# Editing an antibody against a RelE/ParE family toxin

The target is a Collinsella protein from the RelE/ParE toxin family of type II toxin-antitoxin systems.

Target sequence: MAYNVKILPTAEQEVDDIVDYLLGHGIFTARHFPDKYRSQLQLLQSGVVDYGLSKLPELAVLGYHACLVNSYVMLYYYDNEDVVIAHVFHQSQDYAALVISRNRFELLDDD

Starting antibody Fv: VH: EVQLVESGGGLIQPGGSLRLSCVVSGFDVDYLFLSWIRQAPGKGLEWVSVIYLTGDTYYADSVKGRFTISRDSSQNTLYLQMNSLRAEDTAVYYCARGPSKLYAWGQGTLVTVSS VL: DIQMTQSPSPLSASVGDRVTITCQASQDISNKLNWYQQKPGKAPKLLIHDASTLQAGVPSRFSGSGSGTDFTFTISSLQPEDIATYYCQQYVGYPLTFGGGTKVEIK

A model of the two together, with the target as the first chain:
């Protein structure tokens, strides 16, 4: 089953922050993460792969799935025919706390 | 360091078309989030459009259907195709790096839409 | 759309004064607010992101605070080079929206 990939604005800004950080560490490093990010999005869109619920109970109960993009955790959930990318954090961060805090956003218009 | 240089502005009559260019240096255009922001003379800043790293695009309601954001990796250039121009589109147009936090800006190119 | 209301505009102050600019959002934007400085004839420059985080290289006299709907930008001791228009900008949703700007002048 194929999905529509939707990416929340917070996730896009988190991805841009990663690219900005990696640019300080070299061009090859800065390209590698976006290449892997795009590949993971394509796999999720295809519906062939689901990496399962987050291993963190506080995220799993909210319905968050998790997969790795290099050293980064991509958090996503399903909404009917959509796979929604909600967050991208470095795996060493306390990202469960970051998700649960005052991070309630108005969603972008559907397009 | 990512640097941005706009060009393609000028004087055009209402209903006309222009294509703005933003030449990117320091990194590949396909790996960046890039936005167009405009500023009417003596006025504030207005968001126009963004292209995401994924290729997804978004537009302000005032330009939807008339403006198209795109990029060309072979020339490392971001474009804004502006059709059906109106007097209220008169502004300095900036390209900027970022989908939301606009880290770097070009110096802008002036578009004047006048009879 | 989320409306951003800045005040005061304009603002005149003396060198060394503490300058305070406020920005109010029409709905809760958490801390998703940026501050930009635009000097005459120049492109804007990002100074503060996420309400209170200074960009690298930005002088420590600049600061930001707030969350939710009410935000404050402060210059602790105004310098001549701080003559500019300052804009707030929310990024919780599209369209991205900016405040109307506050032009800071030395009297």

The site is mainly helical, running through E12, Q13, D16, D17 and D20 and on to R31, P34 and R38, with a loop around F105. Target residues have no prefix, while H: and L: mark the antibody's heavy and light chains, numbered sequentially rather than by an antibody scheme.

Every structure and binding outcome here is computed, not measured. Each mutant is built on and compared with the current lead, initially the starting Fv.

## H:Y31N

H:Y31, in CDR-H1, lies against R31, P34, D35 and R38 and hydrogen-bonds to D35. Would you expect asparagine to help the binder engage the target?

Result: No, predicted engagement seems unaffected, and the lead stays. Asparagine touches P34 and hydrogen-bonds to D35 and R38, but the pose shifts and H:D28 loses its salt bridge to R31. Gains and losses may cancel.

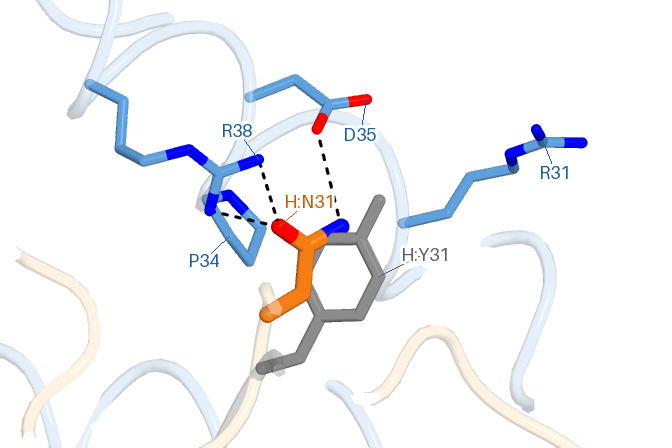
H:Y31N beside R31, P34, D35 and R38, with the old side chain gray, the new one orange and target residues blue. In every panel, a dashed line is a polar contact in that particular model; some don't hold up in repeat predictions, and the text doesn't count them.

## H:L53G

H:L53, in CDR-H2, rests on P34, Y37 and R38, with a backbone hydrogen bond to R38. How would glycine change engagement?

Result: It greatly weakens predicted engagement, leaving no reliable bound structure. Glycine probably removes a hydrophobic anchor and loosens the loop.

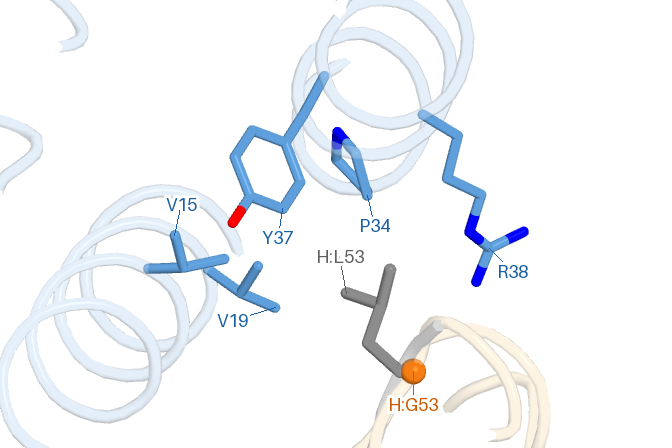
H:L53G with V15, V19, P34, Y37 and R38.

## H:T54A

Neighbouring H:T54 only brushes I7, E12, Y37 and L41. Does alanine sacrifice predicted binding strength?

Result: Yes, modelled strength is sacrificed. Alanine grazes only L41, so threonine's light contacts, or its effect on loop shape, may matter.

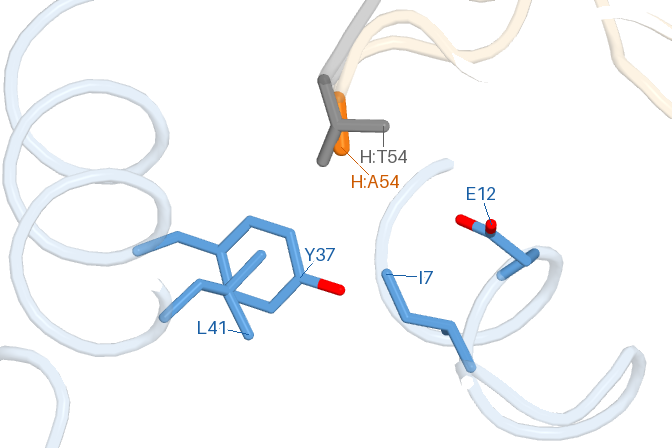
H:T54A with I7, E12, Y37 and L41.

## H:Y58V

H:Y58, in CDR-H2, makes no lasting contact with the target. How does valine change predicted affinity?

Result: It probably leaves it unchanged and is not kept. Valine makes no lasting contact either, which may explain the tie.

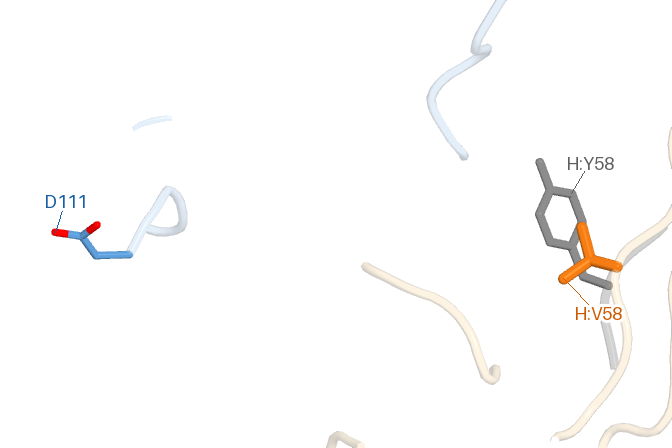
H:Y58V with D111.

## H:D30H, H:Y31E, H:Y52R and L:G93V

H:D30 has a backbone hydrogen bond with R38, H:Y31 covers the patch around D35, H:Y52 leans on E12, and L:G93 has no consistent partner. Is binding preserved when they become histidine, glutamate, arginine and valine?

Result: No, predicted binding is sharply reduced, with no dependable pose. Glutamate might be repelled by D35, but no edit can be singled out.

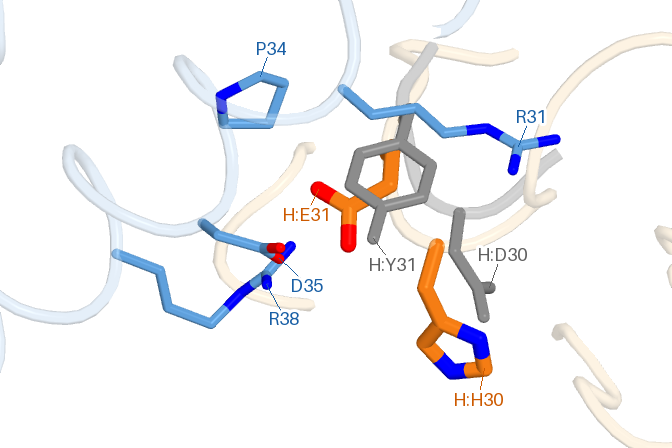
H:Y31E and H:D30H with R31, P34, D35 and R38.

## H:Y52W, H:L53A, H:R97W and H:S100Y

H:Y52 contacts E12 and H:L53 the patch around Y37. In CDR-H3, H:R97 pairs with D20 and H:S100 meets Q13. How do three large aromatics and an alanine alter recognition?

Result: Predicted recognition worsens greatly, and the model finds no convincing arrangement. Shortening H:L53 echoes the glycine mutant, though crowding or the lost charge could also contribute.

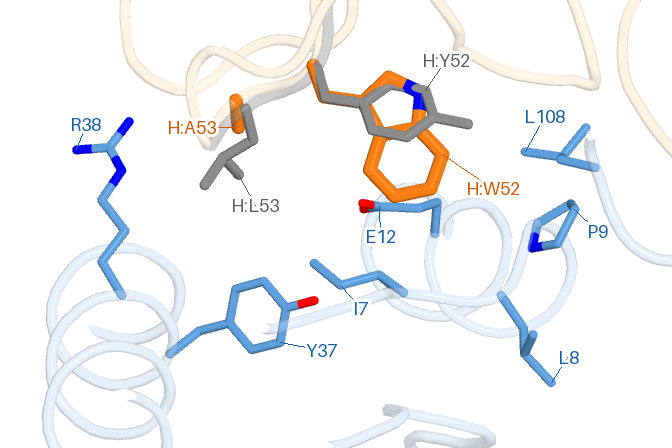
H:L53A and H:Y52W laid onto the earlier design's pose, with P9, E12, Y37 and R38.

## H:F27R, H:F33M, H:Y58H and H:R97V

In CDR-H1, H:F27 sits against L23, I27, A30 and R31, and H:F33 against E12, V15 and D16. H:Y58 is free, and H:R97 pairs with D20. Would you expect these edits to help engagement?

Result: No, they are predicted to hinder it. In a shifted pose, H:R27 takes over D20 but retains only L23 from the old patch. Methionine keeps phenylalanine's partners, while histidine and valine make no stable contact. Lost hydrophobic cover is one plausible cause.

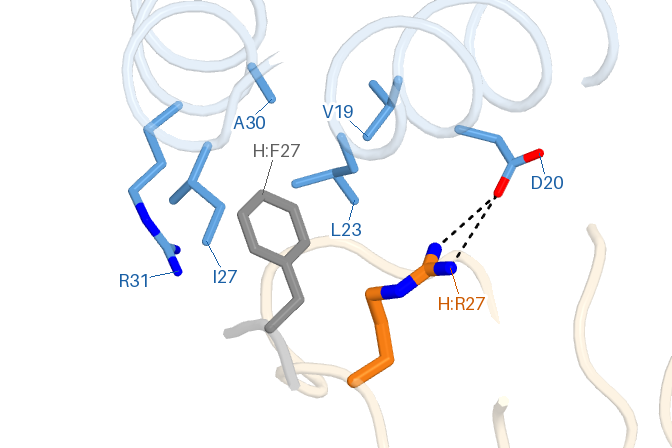
H:F27R with D20, L23, I27, A30 and R31.

## L:V92G

L:V92, in CDR-L3, touches F105. How would glycine change engagement?

Result: It strengthens predicted engagement, and this mutant becomes the current lead. Glycine has no regular partner, and L:Y91 loses Q13, so the contacts do not explain the gain.

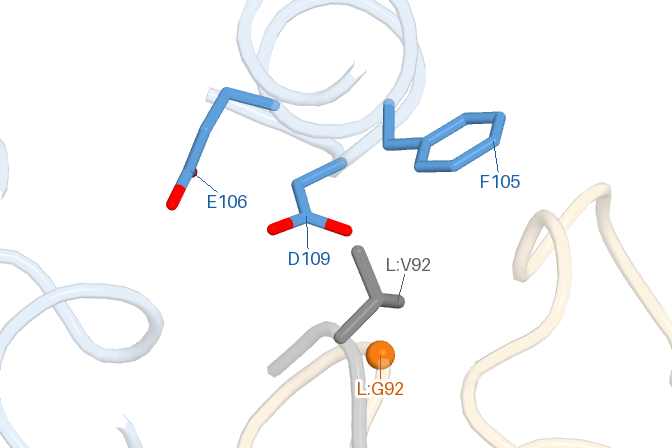
L:V92G with F105, E106 and D109.

## H:F33E

H:F33 lies across E12, V15 and D16. Does glutamate sacrifice predicted binding strength?

Result: Yes, computed strength falls. The ring's packing is gone, and a negative charge now sits near E12 and D16, which probably repel it. H:R97 also loses a salt bridge it makes to D16 in the current lead.

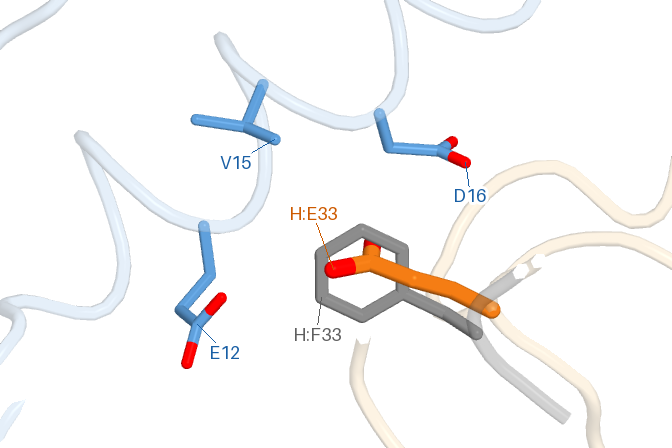
H:F33E with E12, V15 and D16.

## H:Y31P, L:S30F, L:N31S and L:K32R

H:Y31 holds its patch around D35. In CDR-L1, L:S30 skims F105, L:N31 has no settled contact, and L:K32 rests on F105. How do these edits change predicted affinity?

Result: They probably leave it unchanged and are not kept. L:F30 reaches F105 and L108, L:R32 adds a salt bridge to D109, and L:S31 remains free. Proline keeps only R31 and P34, and CDR-H3 loses contacts with Q13 and D16, perhaps offsetting the gains.

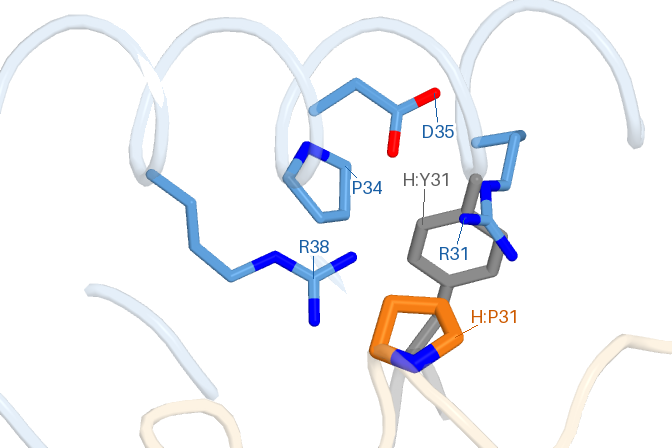
H:Y31P with R31, P34, D35 and R38.

## H:Y31N alongside L:G92

In the current lead, H:Y31 still spans R31, P34, D35 and R38. Is binding preserved with asparagine here?

Result: Yes, predicted binding is essentially preserved, and the lead stands. Hydrogen bonds to D35 and R38 may again compensate for reduced packing and the lost salt bridge between H:D28 and R31.

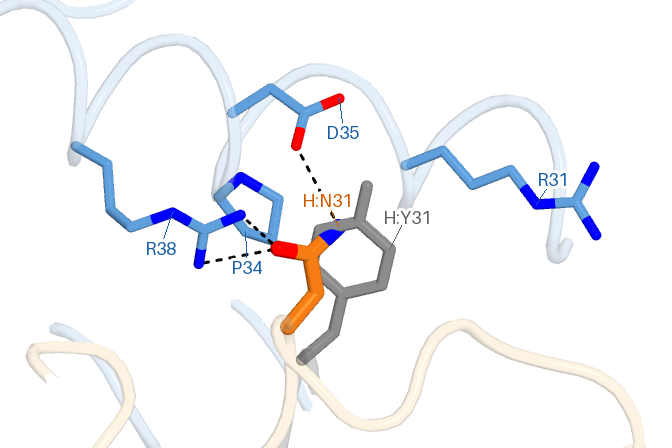
H:Y31N with R31, P34, D35 and R38.

## H:L53Y, H:S100T, H:Y103W and L:G92H

H:L53 contacts P34 and R38, H:S100 now just grazes Q13, H:Y103 in CDR-H3 hydrogen-bonds to D17, and L:G92 is free. How does enlarging all four alter recognition?

Result: Predicted recognition is much worse. H:Y53 meets Y37 and R38, tryptophan spreads over D16, D17 and D20, and threonine and histidine make only glancing contacts. The pose moves and CDR-H3 loses much of its hold on Q13, suggesting the combined bulk fits poorly.

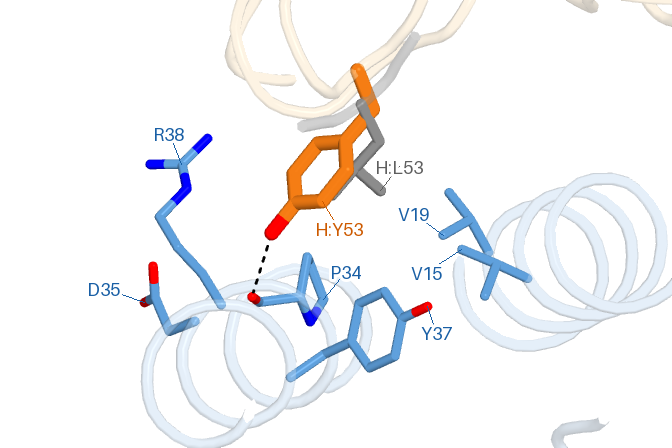
H:L53Y with V15, P34, Y37 and R38.

## H:F33E, H:K101R, H:Y103R and L:K32Y

H:F33 covers E12, V15 and D16, while H:K101 contacts Q13 and pairs with D17. H:Y103 hydrogen-bonds to D17, and L:K32 touches F105. Would you expect these edits to help engagement?

Result: Yes, they are predicted to help, and all four enter the current lead. H:R103 forms salt bridges with D16, D17 and D20, and H:R101 keeps lysine's partners. L:Y32 packs against R102 and F105 and hydrogen-bonds to the R102 backbone. H:E33, harmful alone, still faces like charges, so the other edits may outweigh it.

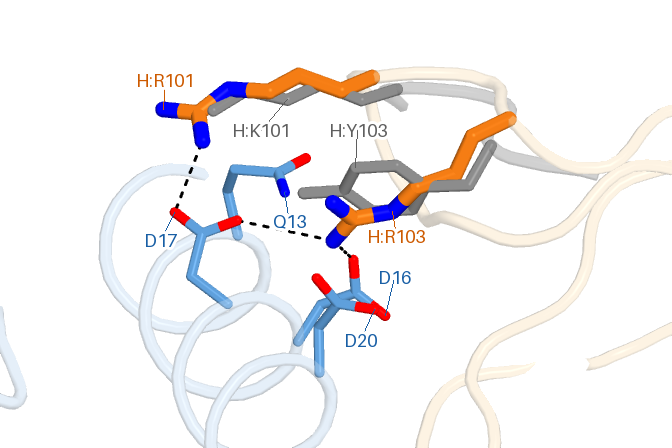
H:Y103R and H:K101R with Q13, D16, D17 and D20.

## H:Y58K

In the current lead, H:Y58 now lies against L108, D109 and D110. How would lysine change engagement?

Result: It leaves predicted engagement about the same, so tyrosine stays. A new salt bridge to D109 may be balanced by lost packing and by H:R103 releasing D17.

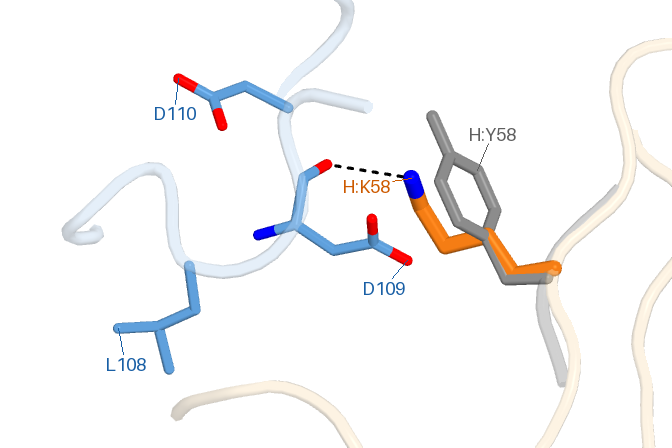
H:Y58K with L108, D109 and D110.

## H:Y31N alongside H:E33, H:R101, H:R103 and L:Y32

H:Y31 retains its contacts with R31, P34, D35 and R38. Does asparagine sacrifice predicted binding strength in this setting?

Result: No, modelled strength improves, making this the current lead. Asparagine touches P34 and hydrogen-bonds to R38, while H:D28 gains packing on R31 and H:L53 on V15. The edit tied twice before, so its benefit seems to depend on the background, perhaps because H:D28 keeps its salt bridge this time.

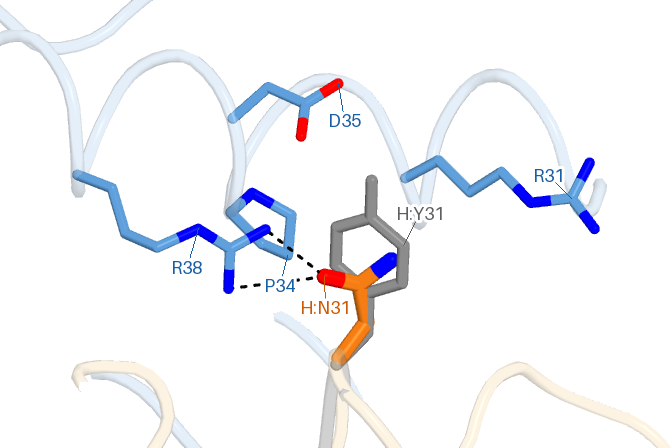
H:Y31N with R31, P34, D35 and R38.

## H:R103Y

H:R103 forms salt bridges with D16, D17 and D20. How does restoring tyrosine change predicted affinity?

Result: It probably lowers it greatly, so arginine stays. Tyrosine only brushes D16, and H:S100 loses its backbone hydrogen bond to Q13. This single edit isolates H:R103 as important here, most likely because its charge complements the aspartates.

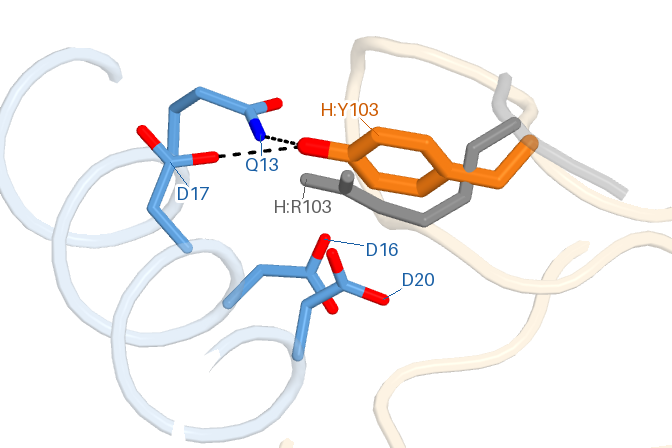
H:R103Y with Q13, D16, D17 and D20.

## What the target wants from a binder

The best design carries H:Y31N, H:F33E, H:K101R, H:Y103R, L:K32Y and L:V92G. It is predicted to bind far better than the start, with a confidently modelled interface.

Final sequence: VH: EVQLVESGGGLIQPGGSLRLSCVVSGFDVDNLELSWIRQAPGKGLEWVSVIYLTGDTYYADSVKGRFTISRDSSQNTLYLQMNSLRAEDTAVYYCARGPSRLRAWGQGTLVTVSS VL: DIQMTQSPSPLSASVGDRVTITCQASQDISNYLNWYQQKPGKAPKLLIHDASTLQAGVPSRFSGSGSGTDFTFTISSLQPEDIATYYCQQYGGYPLTFGGGTKVEIK

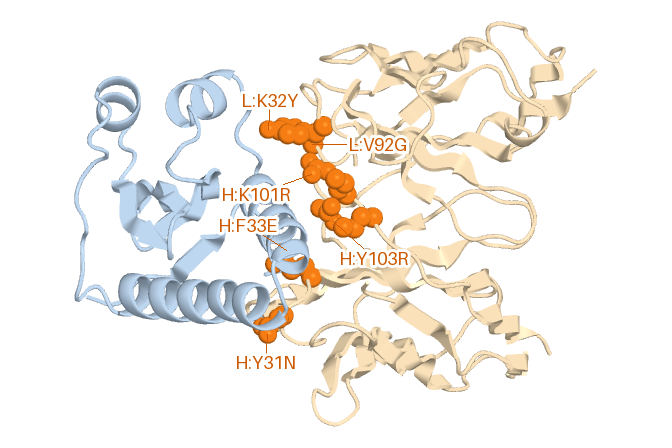
The final complex, with the target pale blue, the binder pale orange and side chains that differ from the start as orange spheres.

The predictions favor positive charge in CDR-H3 facing D16, D17 and D20. The clearest case is H:R103, joined by H:R97 and H:R101, while the loop's backbone hydrogen-bonds to Q13.

They also favor hydrophobic contact nearby: leucine at H:53 against V15, P34 and Y37 and, less certainly, phenylalanine at H:27 against L23, I27 and A30. Threonine beats alanine at H:54, and asparagine at H:31 suits R38, though it helps in only one background. Glycine is preferred to valine at L:92 for unclear reasons. L:Y32 fits against R102 and F105 but is never tested alone, and H:58 tolerates change.

The modelled results argue against stripping the side chain from H:53, removing the charge at H:103, or enlarging many interface residues at once. Negative charge facing E12 and D16 also looks best avoided, even though the best design carries H:E33.